Biochemist: How does a small protein grip a surface where greasy side chains lie among charged ones? That is the problem posed by this site on ArsC, an arsenate reductase from Polynucleobacter.

The target sequence is: MKKYKVLFLCHHNSARSIMAQVLASTHLSKKFEGYSAGSMPSDGLNPYAIELINESNYQGEPLKPKSWDVFSAPSAPKMDFIISLSDKVRGEDVPIWPGSPATAHWDFPDPALISSTNNMEMKSAYVALFKGLQNRIDILAALSFDRLDKIRLQDELNAIHQNLL

The starting 68-residue minibinder is: GRLTEEDRELLSSFRTAKRPGETFSQFLARRIAEGDEEFPADFSASDLVALDRARSDAERAEVLRRRH

Computed backbone of the complex, before any changes:
């Protein structure tokens, strides 16, 4: 069975896109190879994100912050889907991606901006984010990709997020 | 619209073969991954969201009826 390569983008590649990479790569459908990158990658992974993904048996691409330029290089793997999770990774500075991937926007607020001294409030925000990403990836896995042209596919990918708002 | 025989079989299969806590979208994705060729439906994202949110077979049947 063909595995679809999915690149998730967020600003820092430390939480949102890392969790999405893990959720796609470990999805029970076995449909995806998950990747992630950031427009301004941080030095390391977010501790709340690490806690959530530690329960997985992840065996895919390395879980480290990396620049989206890694995936625009001519030698980079060609992605089937590129999904932005942040408004910070949309606009004129977005790289030109090799191949012709379908693109979509599933913007989530940056949970690090919650700025809470309450550990349980922070954990709750990351759990909500993780579940929201899981719901979207579950629906992505149930879509039929081979019957849609690229424009219709992008419309359906965006509709996942729109219907869950 | 009216429920097709395929719709009824799908609903019955979901009810009897889903795992605890499994959503309709997870069920479809798992069955396809297991090689079950009886479920090659072309659901839209909107249909799948509605099927996942449905809390009863009656609600799921309504989503399926609207597709026809």
């Amino acid at each position: 069975m063909k595995k679809y390569k999915v690149l998730f983008l967020c600003h820092h590649n430390s939480a949102r896109s890392i969790m999405a990479q893990v959720l796609a790569s470990t999805h029970l459908s076995k449909k995806f190879e998950g990747y992630s990158a950031g427009s301004m990658p941080s030095d390391g992974l977010n501790p709340y994100a690490i806690e959530l993904i530690n329960e997985s048996n992840y065996q895919g691409e390395p879980l480290k912050p990396k620049s989206w330029d890694v995936f625009s290089a001519p030698s980079a793997p060609k992605m089937d889907f590129i999904i932005s999770l942040s408004d910070k990774v949309r606009g004129e500075d977005v790289p030109i991606w090799p191949g012709s991937p379908a693109t979509a926007h599933w913007d989530f607020p940056d949970p690090a901006l919650i700025s809470s001294t309450n550990n349980m409030e922070m954990k709750s925000a990351y759990v909500a984010l993780f579940k929201g990403l899981q719901n979207r990836i579950d629906i992505l896995a149930a879509l039929s990709f081979d019957r849609l042209d690229k424009i219709r596919l992008q419309d359906e990918l965006n509709a996942i997020h729109q219907n869950l708002l | 619209g009216r429920l097709t025989e395929e719709d009824r079989e799908l609903l019955s299969s979901f009810r009897t073969a889903k795992r605890p806590g499994e959503t309709f979208s997870q069920f479809l994705a798992r069955r396809i991954a297991e090689g079950d060729e009886e479920f090659p439906a072309d659901f839209s994202a909107s249909d799948l969201v509605a099927l996942d949110r449905a809390r009863s077979d009656a609600e799921r049947a309504e989503v399926l009826r609207r597709r026809h």

Structural biologist: All the structures and binding changes here are a computer model's predictions, not measurements. The binder's third helix covers the hydrophobic part: A45 lies against target A159 and I160, L48 against I139, A142 and L143, and V49 against N163 and L164. From the second helix, S25 rests on target D138 and I139, and Q26 hydrogen-bonds to D138. Between those helices, the binder's loop residue D42 forms a salt bridge with target R147.

Biochemist: What happens with A33->G in the second helix, together with P40->R and S44->T in the loop?

Structural biologist: This variant is predicted to improve binding. Losing the methyl at 33 loosens contact with target S29, but R40 pairs with target D146 where proline had no lasting partner, and T44 sits more firmly against target E156. Binder L28 and I32 also meet target A142 and K31, and the binder's A41 backbone hydrogen-bonds to S144. No single replacement can take the credit, and all three enter the working design.

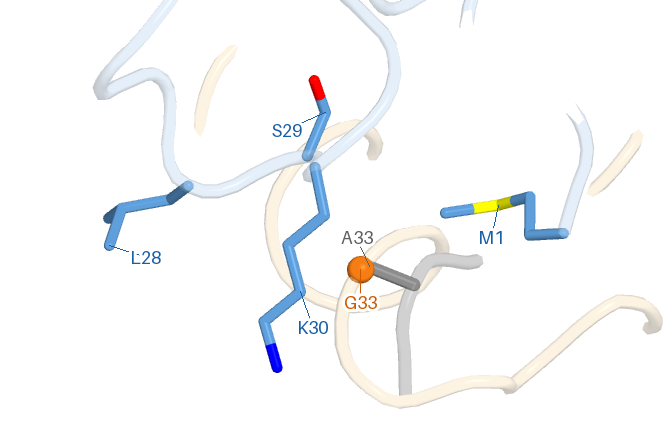
A33->G near target L28, S29 and K30, with the old side chain gray, the new one orange and target residues blue. Dashes in these pictures mark polar contacts in a single prediction; the text follows the consensus of the predictions, so the two can differ.

Biochemist: And A41->N and D42->S in the loop, with V49->N in the third helix?

Structural biologist: Together they are predicted to impair binding, so the working design stays. N41 adds a hydrogen bond to the target's A142 backbone, but S42 lets go of R147, and N49 gives up valine's fit against N163 and L164. A polar amide may suit that partly greasy spot poorly, though its effect isn't isolated.

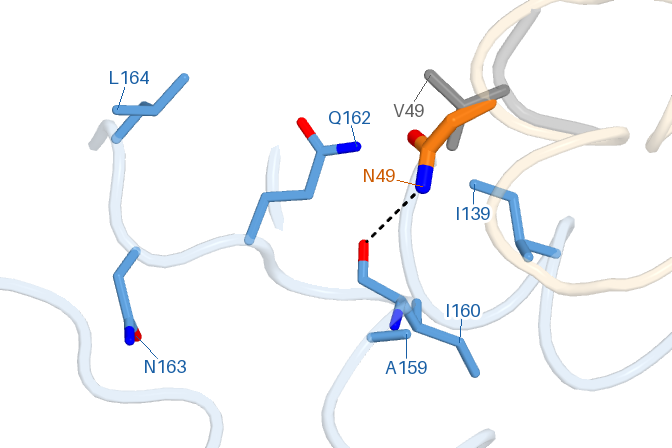
V49->N with target I139, A159, I160, N163 and L164.

Biochemist: What about D42->W alone?

Structural biologist: Predicted binding is essentially unchanged, and aspartate stays. The salt bridge to target R147 goes, as does binder A41's backbone hydrogen bond, while the indole lies against target S144, R147 and L148. The broader contact may offset those losses.

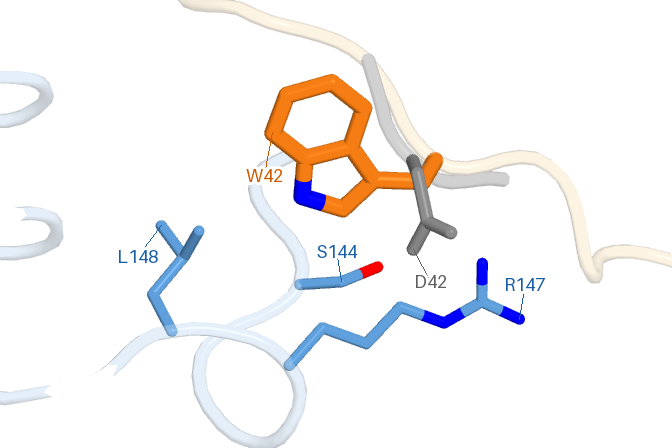
D42->W beside target S144, R147 and L148.

Biochemist: Suppose we combine S25->M and G33->Q in the second helix with A45->D in the third.

Structural biologist: That is predicted to impair binding severely, and the variant is dropped. It cannot be placed reliably on the target, so its contacts are unknown. Aspartate would put a charge where alanine meets target A159 and I160, close to the acidic E156, and methionine might crowd target D138 and I139. The blame can't be divided among the three.

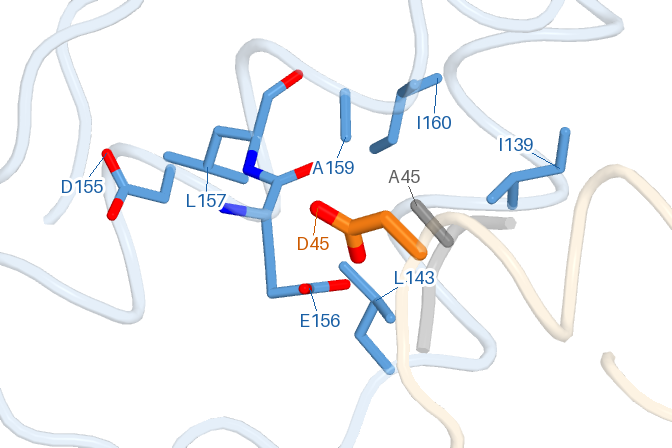
A45->D, overlaid on the working design's pose, near target E156, A159 and I160.

Biochemist: What does D42->E do?

Structural biologist: It is predicted to leave binding about the same. The longer acid still pairs with target R147, although binder A41 loses its backbone hydrogen bond to S144. The loop seems to accommodate either length, and D42 remains.

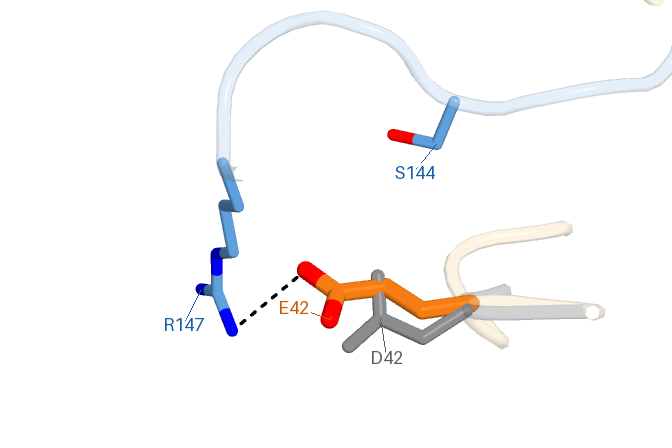
D42->E beside target S144 and R147.

Biochemist: How does V49->I fare?

Structural biologist: No real change in binding is predicted. Isoleucine preserves valine's contacts with target N163 and L164 and also reaches I139. Either branched hydrophobic side chain appears to serve, so valine is kept.

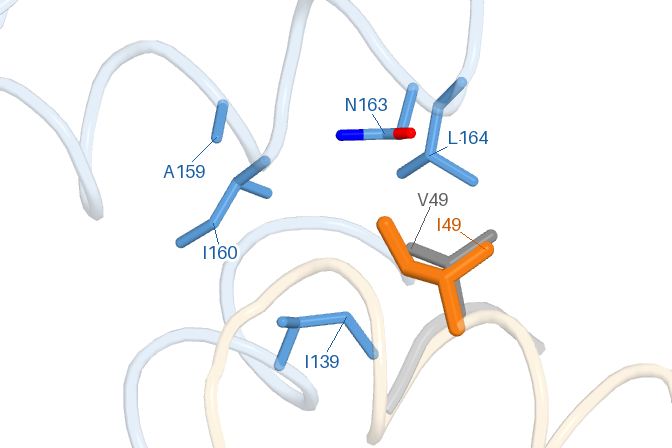
V49->I among target I139, I160, N163 and L164.

Biochemist: Farther along that helix, what about D52->L?

Structural biologist: The replacement is predicted to impair binding and is set aside. Aspartate only grazes target I139, while leucine settles against the polar N135. Binder A45 gains contact with E156, but binder S25 and L28 lose their hold on target I139 and A142. Perhaps the new side chain shifts the binder at the second helix's expense.

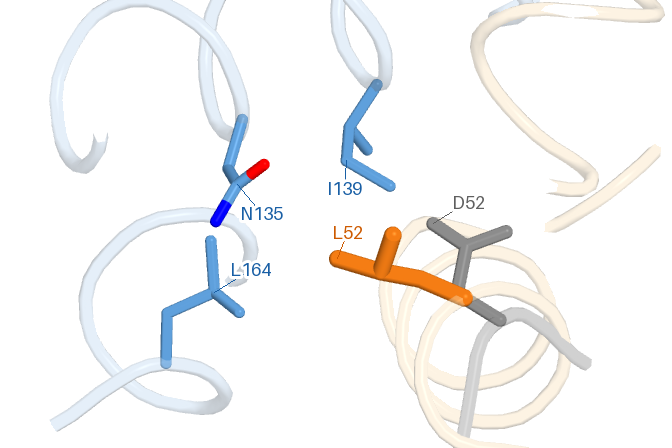
D52->L near target N135, I139 and L164.

Biochemist: Take A29->P in the second helix, R40->E in the loop and A45->R in the third helix.

Structural biologist: They are predicted to impair binding greatly and are not kept. No trustworthy bound arrangement emerges, so I can only reason from the working design. Proline can disrupt a helix, glutamate would face the like-charged target D146, and arginine is far bulkier than the alanine nestled against target A159 and I160. Any of these could contribute.

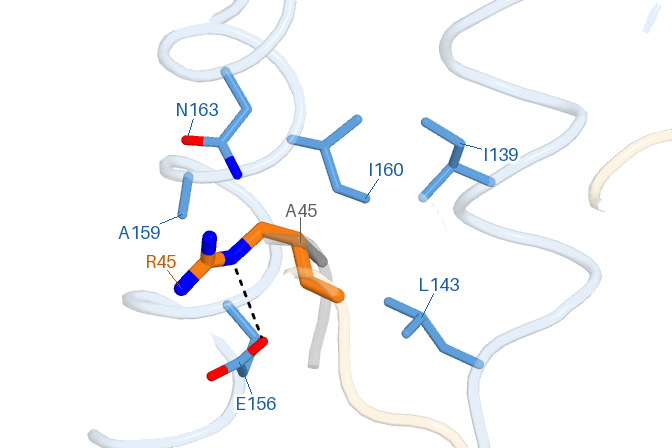
A45->R with target L143, E156, A159 and I160.

Biochemist: And D42->L?

Structural biologist: Binding is predicted to hold roughly steady, and aspartate again stays. Leucine still lies against target R147, without the salt bridge, and binder A41's backbone hydrogen bond disappears. Since tryptophan and glutamate also do about as well, a charge here seems optional.

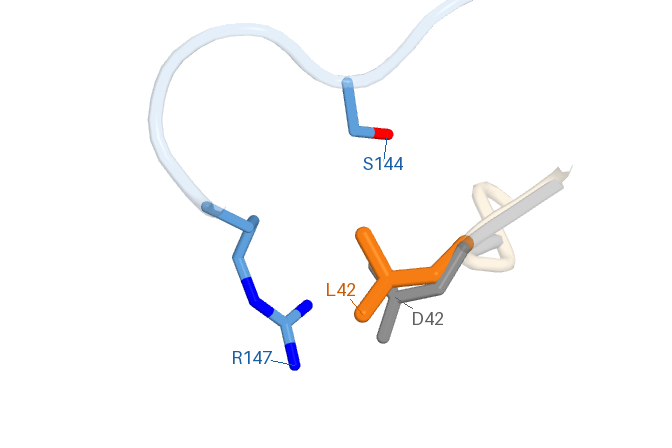
D42->L beside target S144 and R147.

Biochemist: In the second helix, what comes of Q26->R?

Structural biologist: Arginine is predicted to improve binding. Glutamine offers target D138 a neutral hydrogen bond, whereas arginine forms a salt bridge with it and also lies against target L28. Binder R30 comes to rest on that leucine too. Arginine's long stem and charged tip plausibly suit an acid with a greasy neighbor. R26 joins the working design.

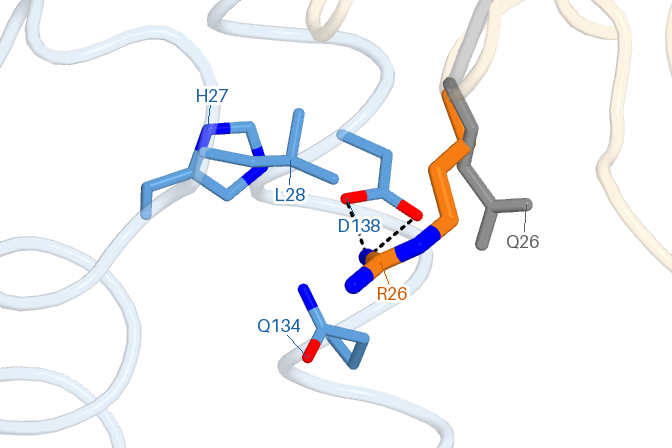
Q26->R with target H27, L28, Q134 and D138.

Biochemist: What if T44->S restores the original loop residue?

Structural biologist: The prediction is for much the same binding. In the current working design, threonine only brushes target L143 and E156, and serine does likewise. The methyl seems to matter little, though T44 is retained.

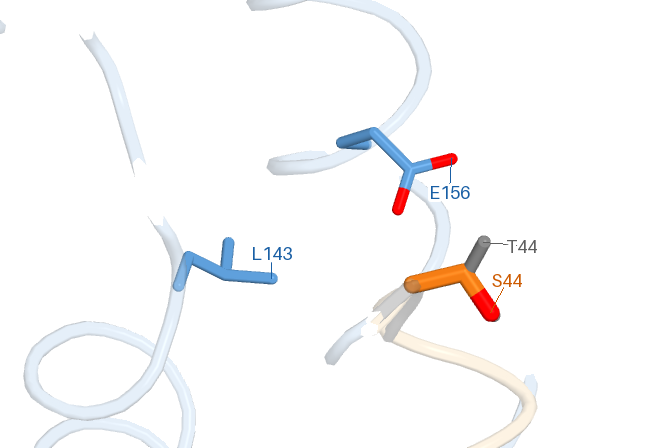
T44->S near target L143 and E156.

Biochemist: How about R26->Y and L28->W in the second helix, plus A41->S in the loop?

Structural biologist: This combination is predicted to impair binding sharply and is discarded. Tyrosine still touches target L28 and D138 but cannot form the salt bridge. W28 keeps the contact with target A142, and S41, like alanine, just skims S144. Binder R40's pairing with D146, which comes and goes, reappears. Losing the charge at 26 or adding bulk at 28 may be costly, but the contacts don't fully explain so large a drop.

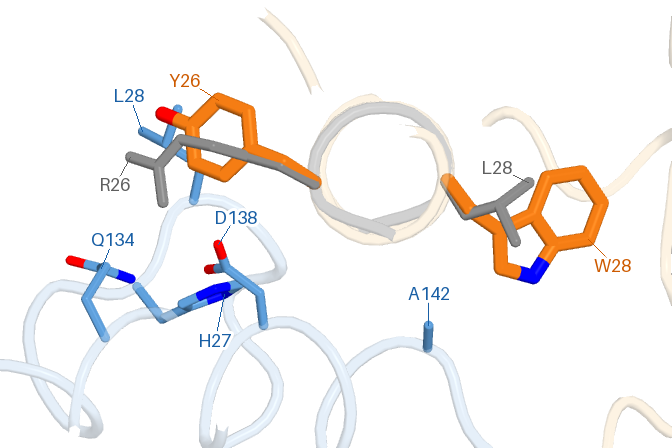
R26->Y and L28->W with target L28, D138 and A142.

Biochemist: And R26->K and I32->G in the second helix, with L48->M in the third?

Structural biologist: These too are predicted to impair binding heavily, so the working design stands. Lysine touches target D138 without a salt bridge and misses target L28. Glycine abandons isoleucine's contact with target K31, and methionine only skims I139, A142 and L143, where leucine fits closely. Binder S25 and L28 lose contacts as well, while A29 gains target A141 and R40 pairs with D146. The loosening is widespread, and I can't pin it on one replacement.

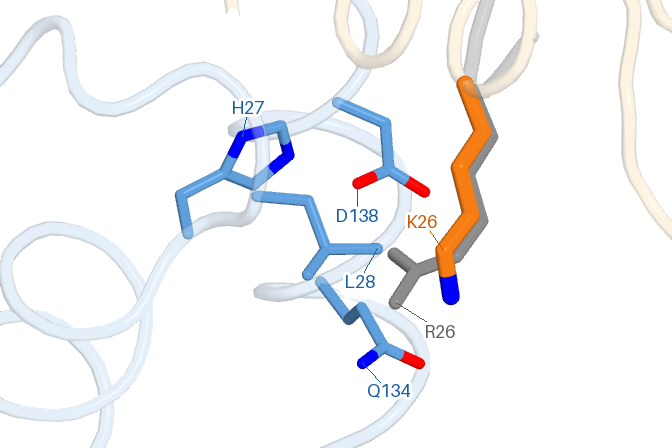
R26->K with target H27, L28, Q134 and D138.

Biochemist: What does E37->P do in the loop?

Structural biologist: It has no appreciable effect on predicted binding and isn't adopted. Neither side chain engages the target consistently, which may explain the tolerance. Binder G33 picks up a backbone hydrogen bond to target K30, without evident benefit.

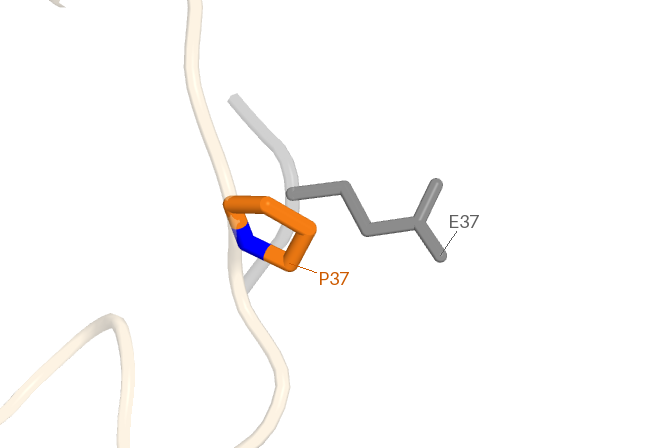
E37->P, with no target residue near enough to draw.

Biochemist: What about reversing a charge in the third helix with R53->E?

Structural biologist: Predicted binding hardly moves, and arginine stays. It donates a hydrogen bond to the target's N163 backbone, whereas glutamate only lightly touches N163 and L164. That bond apparently contributes little, perhaps because water can substitute for it.

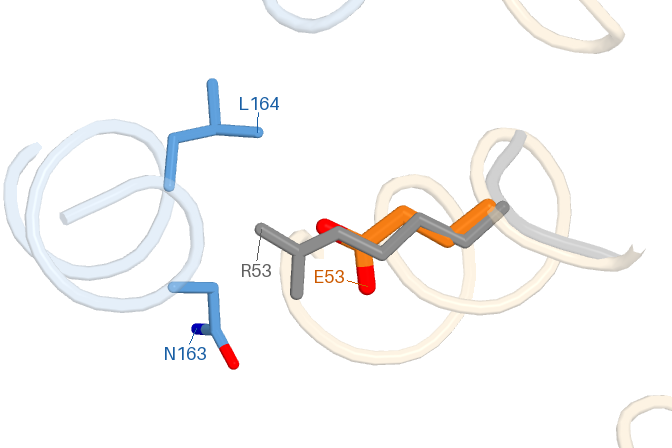
R53->E near target N163 and L164.

Biochemist: And A45->N by itself?

Structural biologist: Asparagine is predicted to impair binding drastically, so alanine is kept. The contacts alone look favorable: N45 still meets target A159 and I160 and hydrogen-bonds to both the backbone and side chain of E156, where alanine makes only a backbone hydrogen bond. I infer that the spot is too tight or too greasy for an amide, which must shed water to enter. That would fit the variants carrying aspartate or arginine here, though they include other replacements.

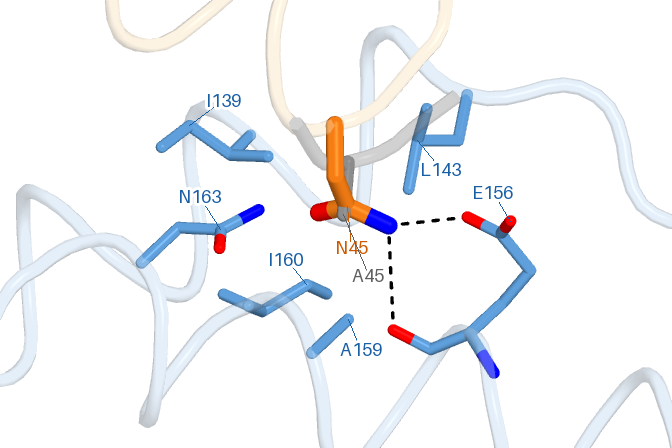
A45->N among target L143, E156, A159 and I160.

Biochemist: What happens with A41->G in the loop?

Structural biologist: Binding is predicted to stay about level, and alanine remains. Glycine makes a backbone hydrogen bond to target S144, which alanine now only brushes. However, binder I32 loses contact with target K31, and binder R40 moves close to that like-charged lysine. These shifts may cancel.

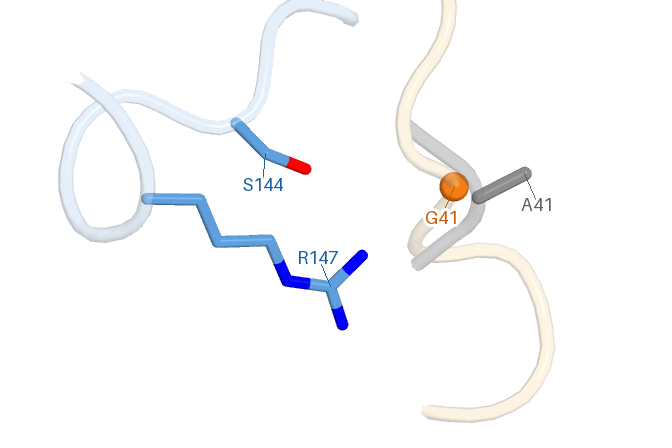
A41->G near target S144 and R147.

Biochemist: Which design comes out best overall?

Structural biologist: The working design carrying Q26->R, A33->G, P40->R and S44->T. It is predicted to improve binding greatly over the start, and its interface is modelled with confidence.

Its sequence is: GRLTEEDRELLSSFRTAKRPGETFSRFLARRIGEGDEEFRADFTASDLVALDRARSDAERAEVLRRRH

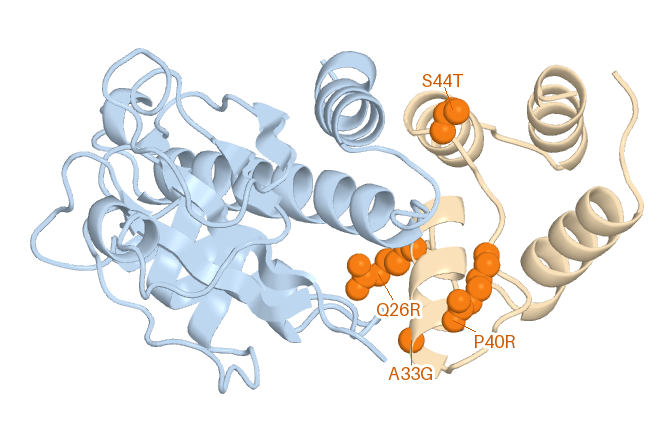
The whole final complex, with the target pale blue, the binder pale orange and side chains that differ from the start as orange spheres.

Biochemist: So what does this target want from a binder?

Structural biologist: The predictions favor a compact, nonpolar face on the third helix: alanine at 45 against target A159 and I160, leucine at 48 against I139, A142 and L143, and valine or isoleucine at 49 against N163 and L164. On the second helix they favor arginine at 26, pairing with target D138 while touching target L28. Binder S25, L28 and I32 support that helix's grip, though the evidence for them and for L48 comes from contacts and combined replacements.

Binder positions 37, 41, 42, 44 and 53 each tolerate the single replacements tried, so neither the salt bridge to target R147 nor the hydrogen bond to N163 appears essential. The predictions argue against leucine at 52 and, most strongly, against a larger polar side chain at 45, even one that adds a hydrogen bond.